The target was a TIGR02444 family protein from Alphaproteobacteria.

Target sequence: MAKPEAKAETKADAKPGLWAFSTDIYERQGVADICLALQDKFGLDVNLLLYGCWRGERLSEPEMAAAMELVANWRDEIVRPLRRLRRLLKPGFPPIPENDLQVFRHRVADVELEAERLQQQVLESVGADTLAPNAAAAAANLATYMRVSEVPLNDRTQALVVALLAAVFPEPS

Starting nanobody, numbered sequentially along the chain: QVQLVESGGGLVQAGGSLRLSCAASGFNVLARNMYWYRQAPGKEREWVAAIRFGGSTAEYADSVKGRFTISRDNAKNTVYLQMNSLKPEDTAVYYCYVRLRSKYWGQGTQVTVSA

Computed backbone of the complex, before any changes:
């Protein structure tokens, strides 16, 4: 089977775009559950978690706070309400016929996903660097994100962050 | 250019199995929620199965739960519908569907289940 064209090798294959990185990571076993636990139980934003893992440089607290502020209104006013609506509709909504309801609910889910993609597009546009994602910067960035967010670093949150980092940066076996 | 191409339909006896494929181009199936619909003669198109962005989370219409499985192969940019224990009531044209900026449907593949 022929290999890809050489032109791809002369371009930046050092760092993927944030959305491509995020979709690859989210596919990995266990990652969605870890991210949902951090989001639903501790109020962290999955997009900012993945952004922290994606940045190849360590972010200062002011840099992380600026990224959080940049996307907060979009998340709070658009993404979160869409998510709530999608979740509200999951068990059904009598007297709306069930198949019609799920078709509608799936349209809401598609818009929610596009809203998340737009949030990542905004994050990618600021503070971008050329350094490849790496475990050390990611660990520092997640710690900084939690600290700025005033989420306690306790046994549970630490276990989730360690699990996330292991999934994002697996050791060779 | 976004395109969805279904294949794998055919004639099968009740109790049989088929696997439908939806080959996608112009976007990454991993990055989107993906859906199967069907339309029986004289009936409105109905949702059958969904697979959510980024994972293997799947949802099914009540009429197919336990018999149908939606999946995807990211390397082939393809979504599948494994249909087991087929019934004559499953006879329909099956469509792959995605919503990007616009709605995109495949051309459909006919599934016919004989008694």
């Amino acid at each position: 089977m022929a290999k890809p064209e050489a032109k791809a090798e002369t371009k930046a294959d050092a760092k993927p775009g944030l959305w491509a990185f995020s979709t690859d990571i989210y596919e990995r076993q266990g990652v969605a559950d870890i991210c949902l636990a951090l989001q639903d139980k501790f109020g962290l934003d999955v997009n900012l978690l993945l952004y922290g893992c994606w940045r190849g440089e360590r972010l200062s607290e002011p840099e992380m706070a600026a990224a959080m502020e940049l996307v907060a209104n979009w998340r709070d006013e658009i993404v979160r309400p869409l998510r709530r609506l999608r979740r509200l509709l999951k068990p059904g909504f009598p007297p709306i016929p069930e198949n019609d309801l799920q078709v509608f609910r799936h349209r809401v889910a598609d818009v929610e996903l596009e809203a998340e993609r737009l949030q990542q597009q905004v994050l990618e546009s600021v503070g971008a660097d050329t350094l490849a994602p790496n475990a050390a910067a990611a660990a520092a960035n997640l710690a900084t994100y939690m600290r700025v967010s005033e989420v306690p670093l306790n046994d549970r949150t630490q276990a989730l962050v360690v699990a996330l980092l292991a999934a994002v940066f697996p050791e060779p076996s | 250019q976004v395109q969805l191409v279904e294949s794998g339909g055919g004639l099968v006896q009740a109790g049989g199995s088929l696997r439908l494929s939806c080959a996608a181009s112009g976007f990454n199936v991993l990055a989107r929620n993906m859906y199967w619909y069907r339309q029986a003669p004289g009936k409105e198109r109905e949702w059958v199965a969904a697979i959510r962005f980024g994972g293997s989370t799947a949802e099914y219409a009540d009429s197919v739960k336990g018999r149908f499985t939606i999946s995807r192969d990211n390397a082939k940019n393809t979504v599948y519908l494994q249909m087991n224990s087929l019934k004559p009531e499953d006879t329909a044209v099956y469509y792959c569907y995605v919503r990007l900026r616009s709605k995109y449907w495949g051309q459909g593949t006919q599934v016919t289940v004989s008694a």

All structures and binding changes described here were predicted by computation, and none was observed in an experiment.

The first candidate changed N to R at position 33, in CDR1, where the asparagine hydrogen-bonded to the target's D110. The substitution was computed to be unfavorable, and the starting design remained the running best. The variant could not be placed reliably on the target. Although arginine can pair with aspartate, its long side chain may not have fitted this site.

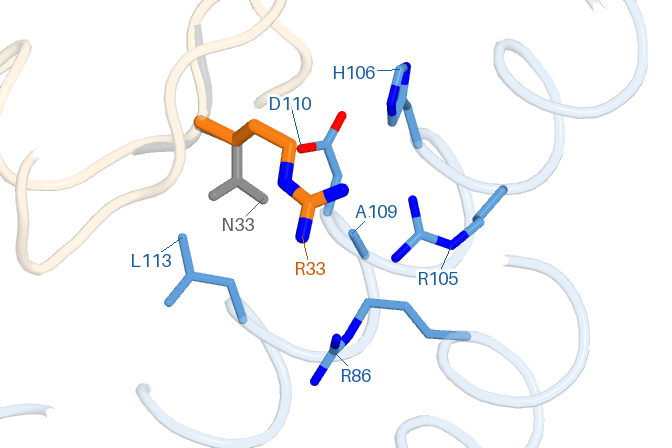
N to R at position 33, overlaid on the earlier pose, with the old side chain gray, the new one orange and target residues, including H106, D110 and L113, blue. Each close-up shows one of several predicted models, with close polar atoms joined by dashes; only those that persist from model to model count as bonds in the text.

In CDR3, R to Y at position 99 replaced a positive charge lying near the target's R107. This was computed to be favorable and became the running best. The tyrosine rested against the target's D110, probably trading repulsion for useful contact, although the binder's R101 and K103 now lay near the target's R117 and R107, respectively.

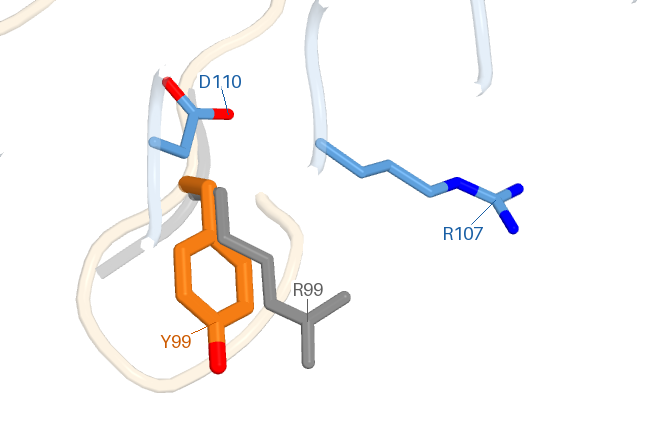
R to Y at position 99, with target residues R107 and D110.

F to Y at position 27 altered a CDR1 residue with no consistent target contact. The computed effect was neutral, and the substitution was not kept. Tyrosine made no lasting contact either, so its added hydroxyl apparently had nothing to offer the interface.

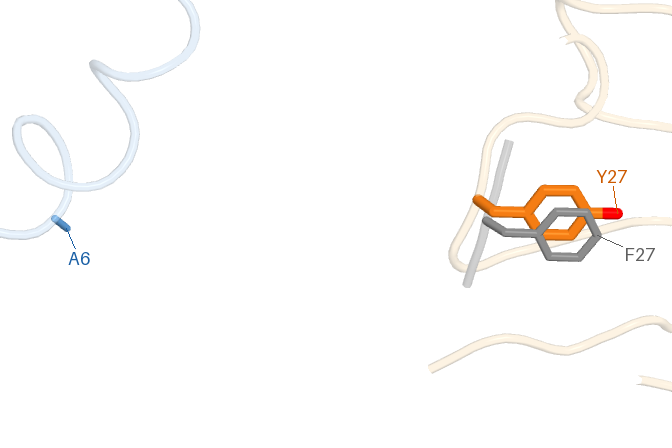
F to Y at position 27, with target residue A6.

The next candidate changed R to F at position 52, in CDR2, where the arginine sat close to the target's R86. It was computed to be favorable and took over as the running best. The phenylalanine lay against the target's H106, and the binder's F53 reached the target's Y26. Replacing a repelled charge with an aromatic contact likely outweighed the loss of a salt bridge between the binder's R32 and the target's E114.

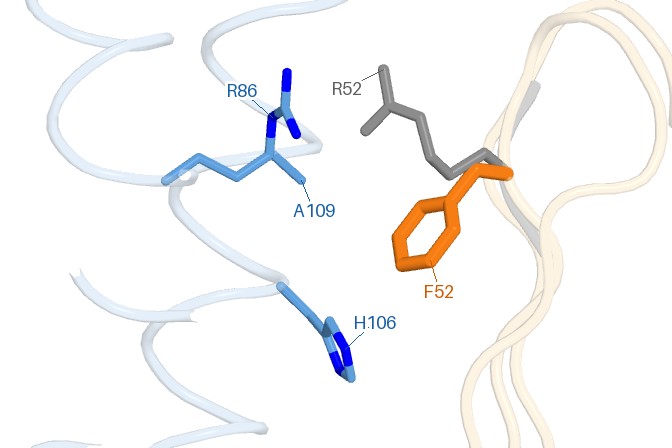
R to F at position 52, with target residues R86, H106 and A109.

One candidate combined L to K at position 30 with E to Q at position 59. The CDR1 leucine had touched the target's E27, while the CDR2 glutamate formed a salt bridge with the target's R105 and a hydrogen bond with its H106. Together they were computed to be strongly unfavorable, and neither was kept. K30 formed salt bridges with the target's D24 and E27. Q59 hydrogen-bonded to the target's Q102 and H106 but lacked the charge to pair with R105, and the binder's Y37 lost contact with the target's V103. These losses may have dominated, but this candidate alone could not separate the substitutions.

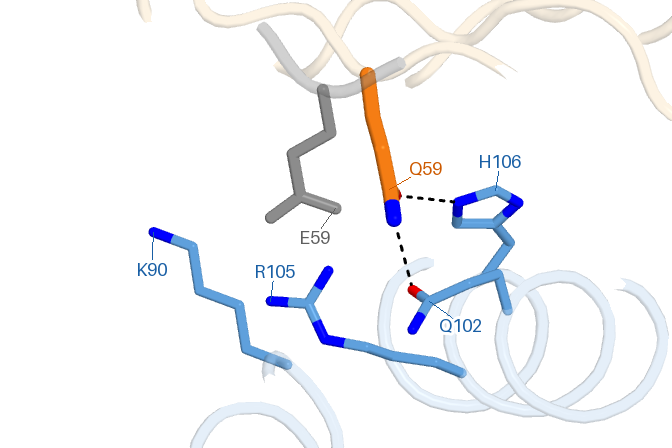
E to Q at position 59, with target residues K90, Q102, R105 and H106.

Within CDR2, F to A at position 52 was paired with G to Y at position 55. The phenylalanine had contacted the target's H106, and the glycine only grazed its Y26. This combination was computed to be unfavorable and was dropped. Y55 reached the target's Y26, A32 and L36, but A52 made no stable contact and the binder's F53 lost Y26. The added contacts possibly failed to make up for those removed.

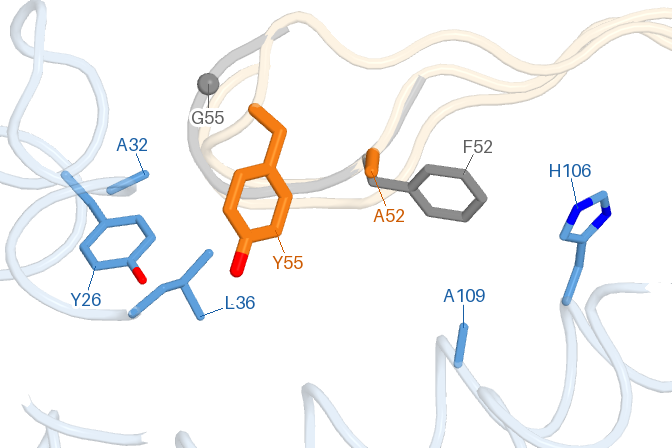
G to Y at position 55 and F to A at position 52, with target residues Y26, A32, L36 and H106.

N to F at position 33 came with G to L at position 55, replacing the asparagine bonded to the target's D110 and the glycine brushing its Y26. Computed to be strongly unfavorable, the candidate was discarded. Its placement on the target was uncertain, so contacts could not explain the result. Losing a hydrogen bond or crowding either site was a possible cause.

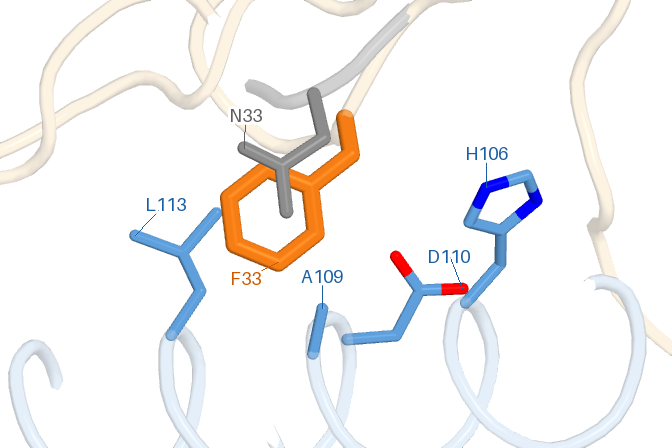
N to F at position 33, with target residues H106, A109, D110 and L113.

A to E at position 31 changed a small CDR1 residue nestled against the target's T23. The effect was computed to be strongly unfavorable, so alanine stayed. No reliable binding arrangement emerged. Glutamate may have been too large for the site, with its charge also poorly suited to the target's nearby D24.

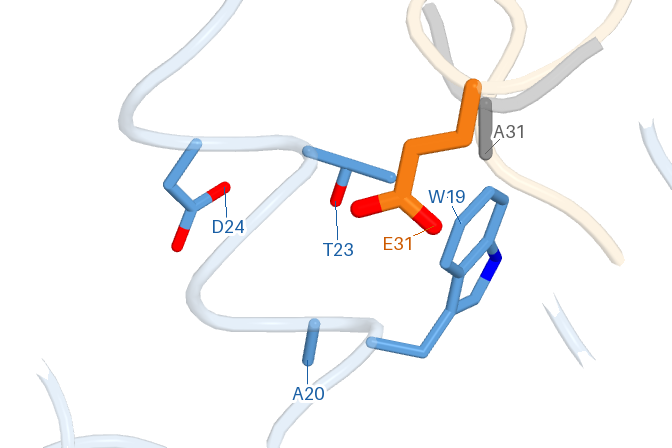
A to E at position 31, overlaid on the earlier pose, with target residues W19, T23 and D24.

Another candidate joined N to H at position 33 with R to M at position 101. The asparagine hydrogen-bonded to the target's D110, and the CDR3 arginine lay near its R117. The pair was computed to be favorable, and both entered the running best. H33 hydrogen-bonded to the backbone of the target's A109 and fitted against A109, D110 and L113, while M101 touched the target's E114. Histidine, shorter than arginine and more polar than phenylalanine, may have suited its site, and methionine removed a likely repulsion. Neither could be credited alone.

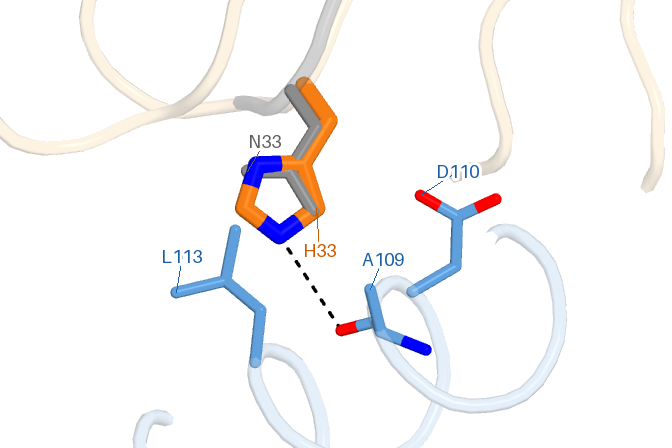
N to H at position 33, with target residues A109, D110 and L113.

Y to F at position 35 removed the hydroxyl from a CDR1 tyrosine that lay against the target's H106 and D110, hydrogen-bonding to the H106 backbone and to D110. This was computed to be strongly unfavorable, and the running best stood. Phenylalanine kept only the contact with H106, suggesting that the hydroxyl's bonds mattered greatly. The binder's E59 also lost its hydrogen bond to H106, while gaining a salt bridge with the target's K90.

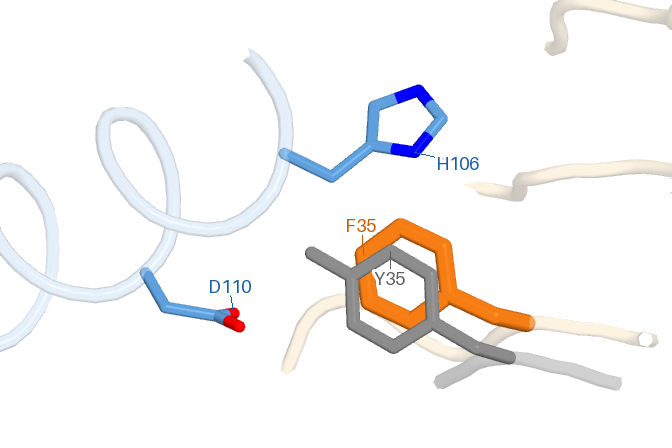
Y to F at position 35, with target residues H106 and D110.

Y to H at position 35 put a smaller, polar ring in place of the same tyrosine bridging the target's H106 and D110. The candidate was computed to be strongly unfavorable and was set aside. Histidine still touched H106 and hydrogen-bonded to D110, but it missed the H106 backbone, probably for lack of reach.

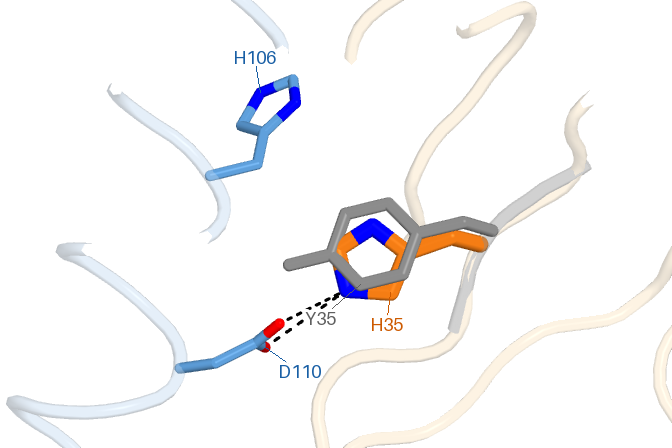
Y to H at position 35, with target residues H106 and D110.

G to V at position 55 was tried with K to R at position 103. The glycine by then skimmed the target's E27, and the CDR3 lysine lay near its R107. Binding was computed to be essentially unchanged, and neither was carried forward. V55 found no consistent partner and R103 preserved the like-charge pairing, while a new contact between the binder's F53 and the target's E27 brought no evident benefit.

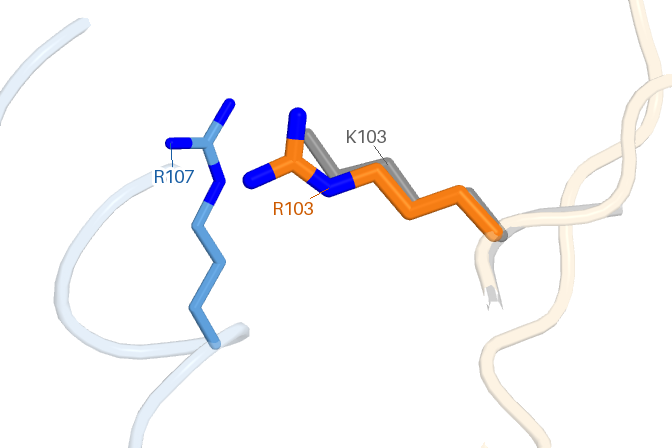
K to R at position 103, with target residue R107.

F to V at position 53 shrank a CDR2 side chain that touched the target's W19, T23 and L113. The computed result was about even, and phenylalanine was retained. Valine kept only L113, while the backbone of the binder's G55 gained a hydrogen bond to the target's E27. Either that bond compensated or the ring's extra contacts contributed little.

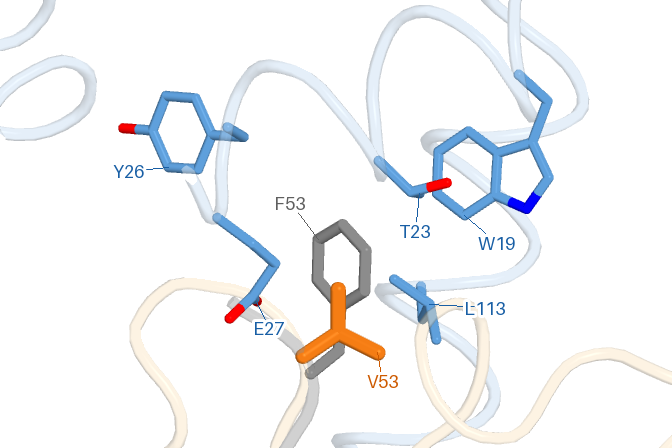
F to V at position 53, with target residues W19, T23, Y26, E27 and L113.

Y to D at position 35 exchanged the tyrosine bonded to the target's H106 and D110 for a short acidic residue. It was computed to be strongly unfavorable, leaving the running best as it was. The complex could not be modelled with confidence. Aspartate presumably lacked tyrosine's reach and would have brought a negative charge toward D110.

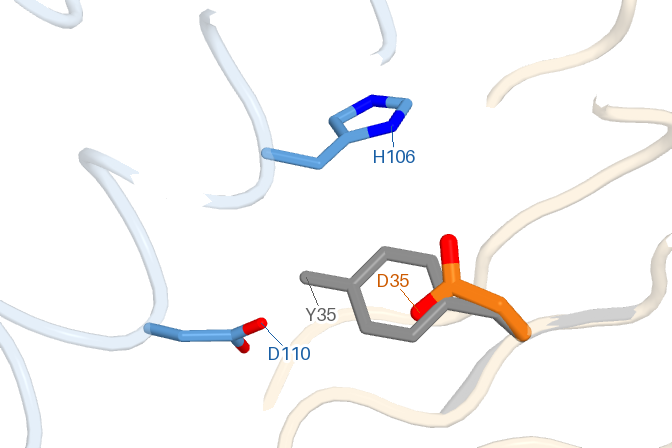
Y to D at position 35, overlaid on the earlier pose, with target residues H106 and D110.

L to K at position 30 was then tried alone, replacing the leucine beside the target's E27. This substitution was computed to be favorable and joined the running best. The lysine formed salt bridges with the target's D24 and E27, a good charge match, and the binder's framework N74 gained a hydrogen bond to E27. This suggested that glutamine at position 59 had been the liability in the earlier pair, although the running best had changed in between.

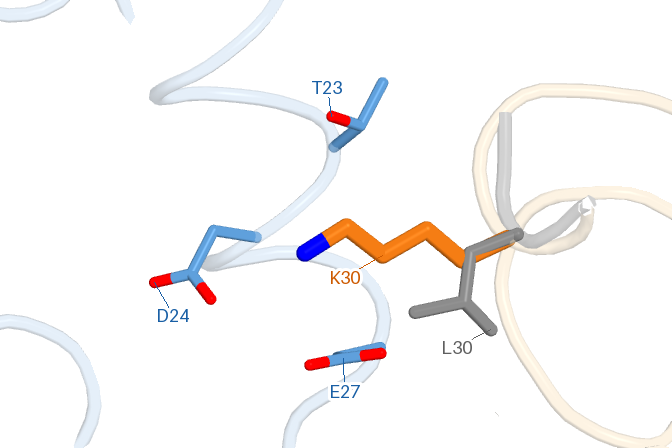
L to K at position 30, with target residues T23, D24 and E27.

A to V at position 31 enlarged the alanine resting on the target's T23. The change was computed to be unfavorable and was not adopted. Valine still touched T23, but the binder's K30 and N74 both lost their bonds to the target's E27. The extra bulk probably displaced its neighbors, consistent with the result for glutamate here.

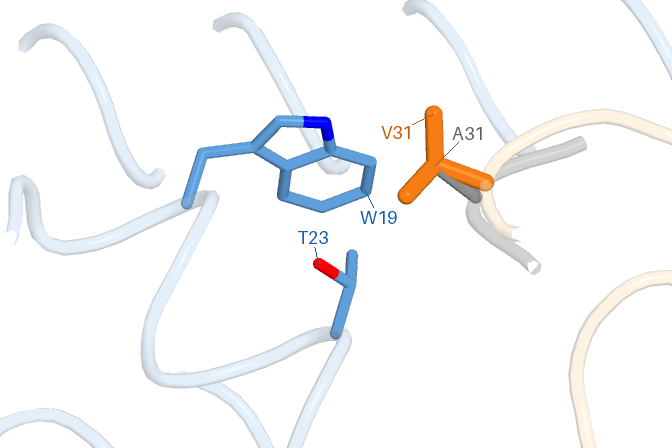
A to V at position 31, with target residues W19 and T23.

The best design overall carried K30, H33, F52, Y99 and M101. It was computed to be far more favorable than the start, with a confidently predicted interface.

Final sequence: QVQLVESGGGLVQAGGSLRLSCAASGFNVKARHMYWYRQAPGKEREWVAAIFFGGSTAEYADSVKGRFTISRDNAKNTVYLQMNSLKPEDTAVYYCYVYLMSKYWGQGTQVTVSA

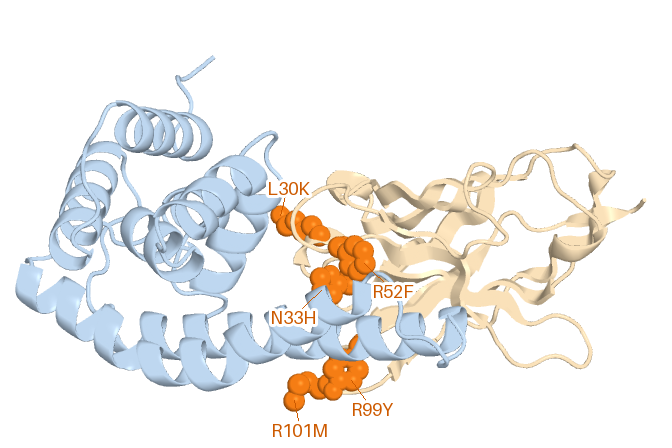
The final complex, with the target pale blue, the binder pale orange and side chains differing from the start as orange spheres.

Against this target's helical surface, the predictions favored tyrosine at binder position 35, able to hydrogen-bond to both the target's H106 backbone and D110. None of the replacements tried could stand in for it. They also favored matched charges, with binder K30 facing the target's D24 and E27 and, less directly shown, binder E59 facing its R105. Uncharged aromatics were preferred at binder positions 52 and 99, against the target's H106 and D110, and histidine at 33 with methionine at 101 was favored as a pair. The framework's Y37 and W47 contacted the target's V103 and its N99, Q102 and H106, respectively, but were never varied.

The predictions argued against anything larger than alanine at binder position 31, arginine at 33, and arginines close to the target's R86, R107 and possibly R117. Binder positions 27 and 53 tolerated the substitutions tried, and no candidate with added bulk at 55 brought a predicted gain.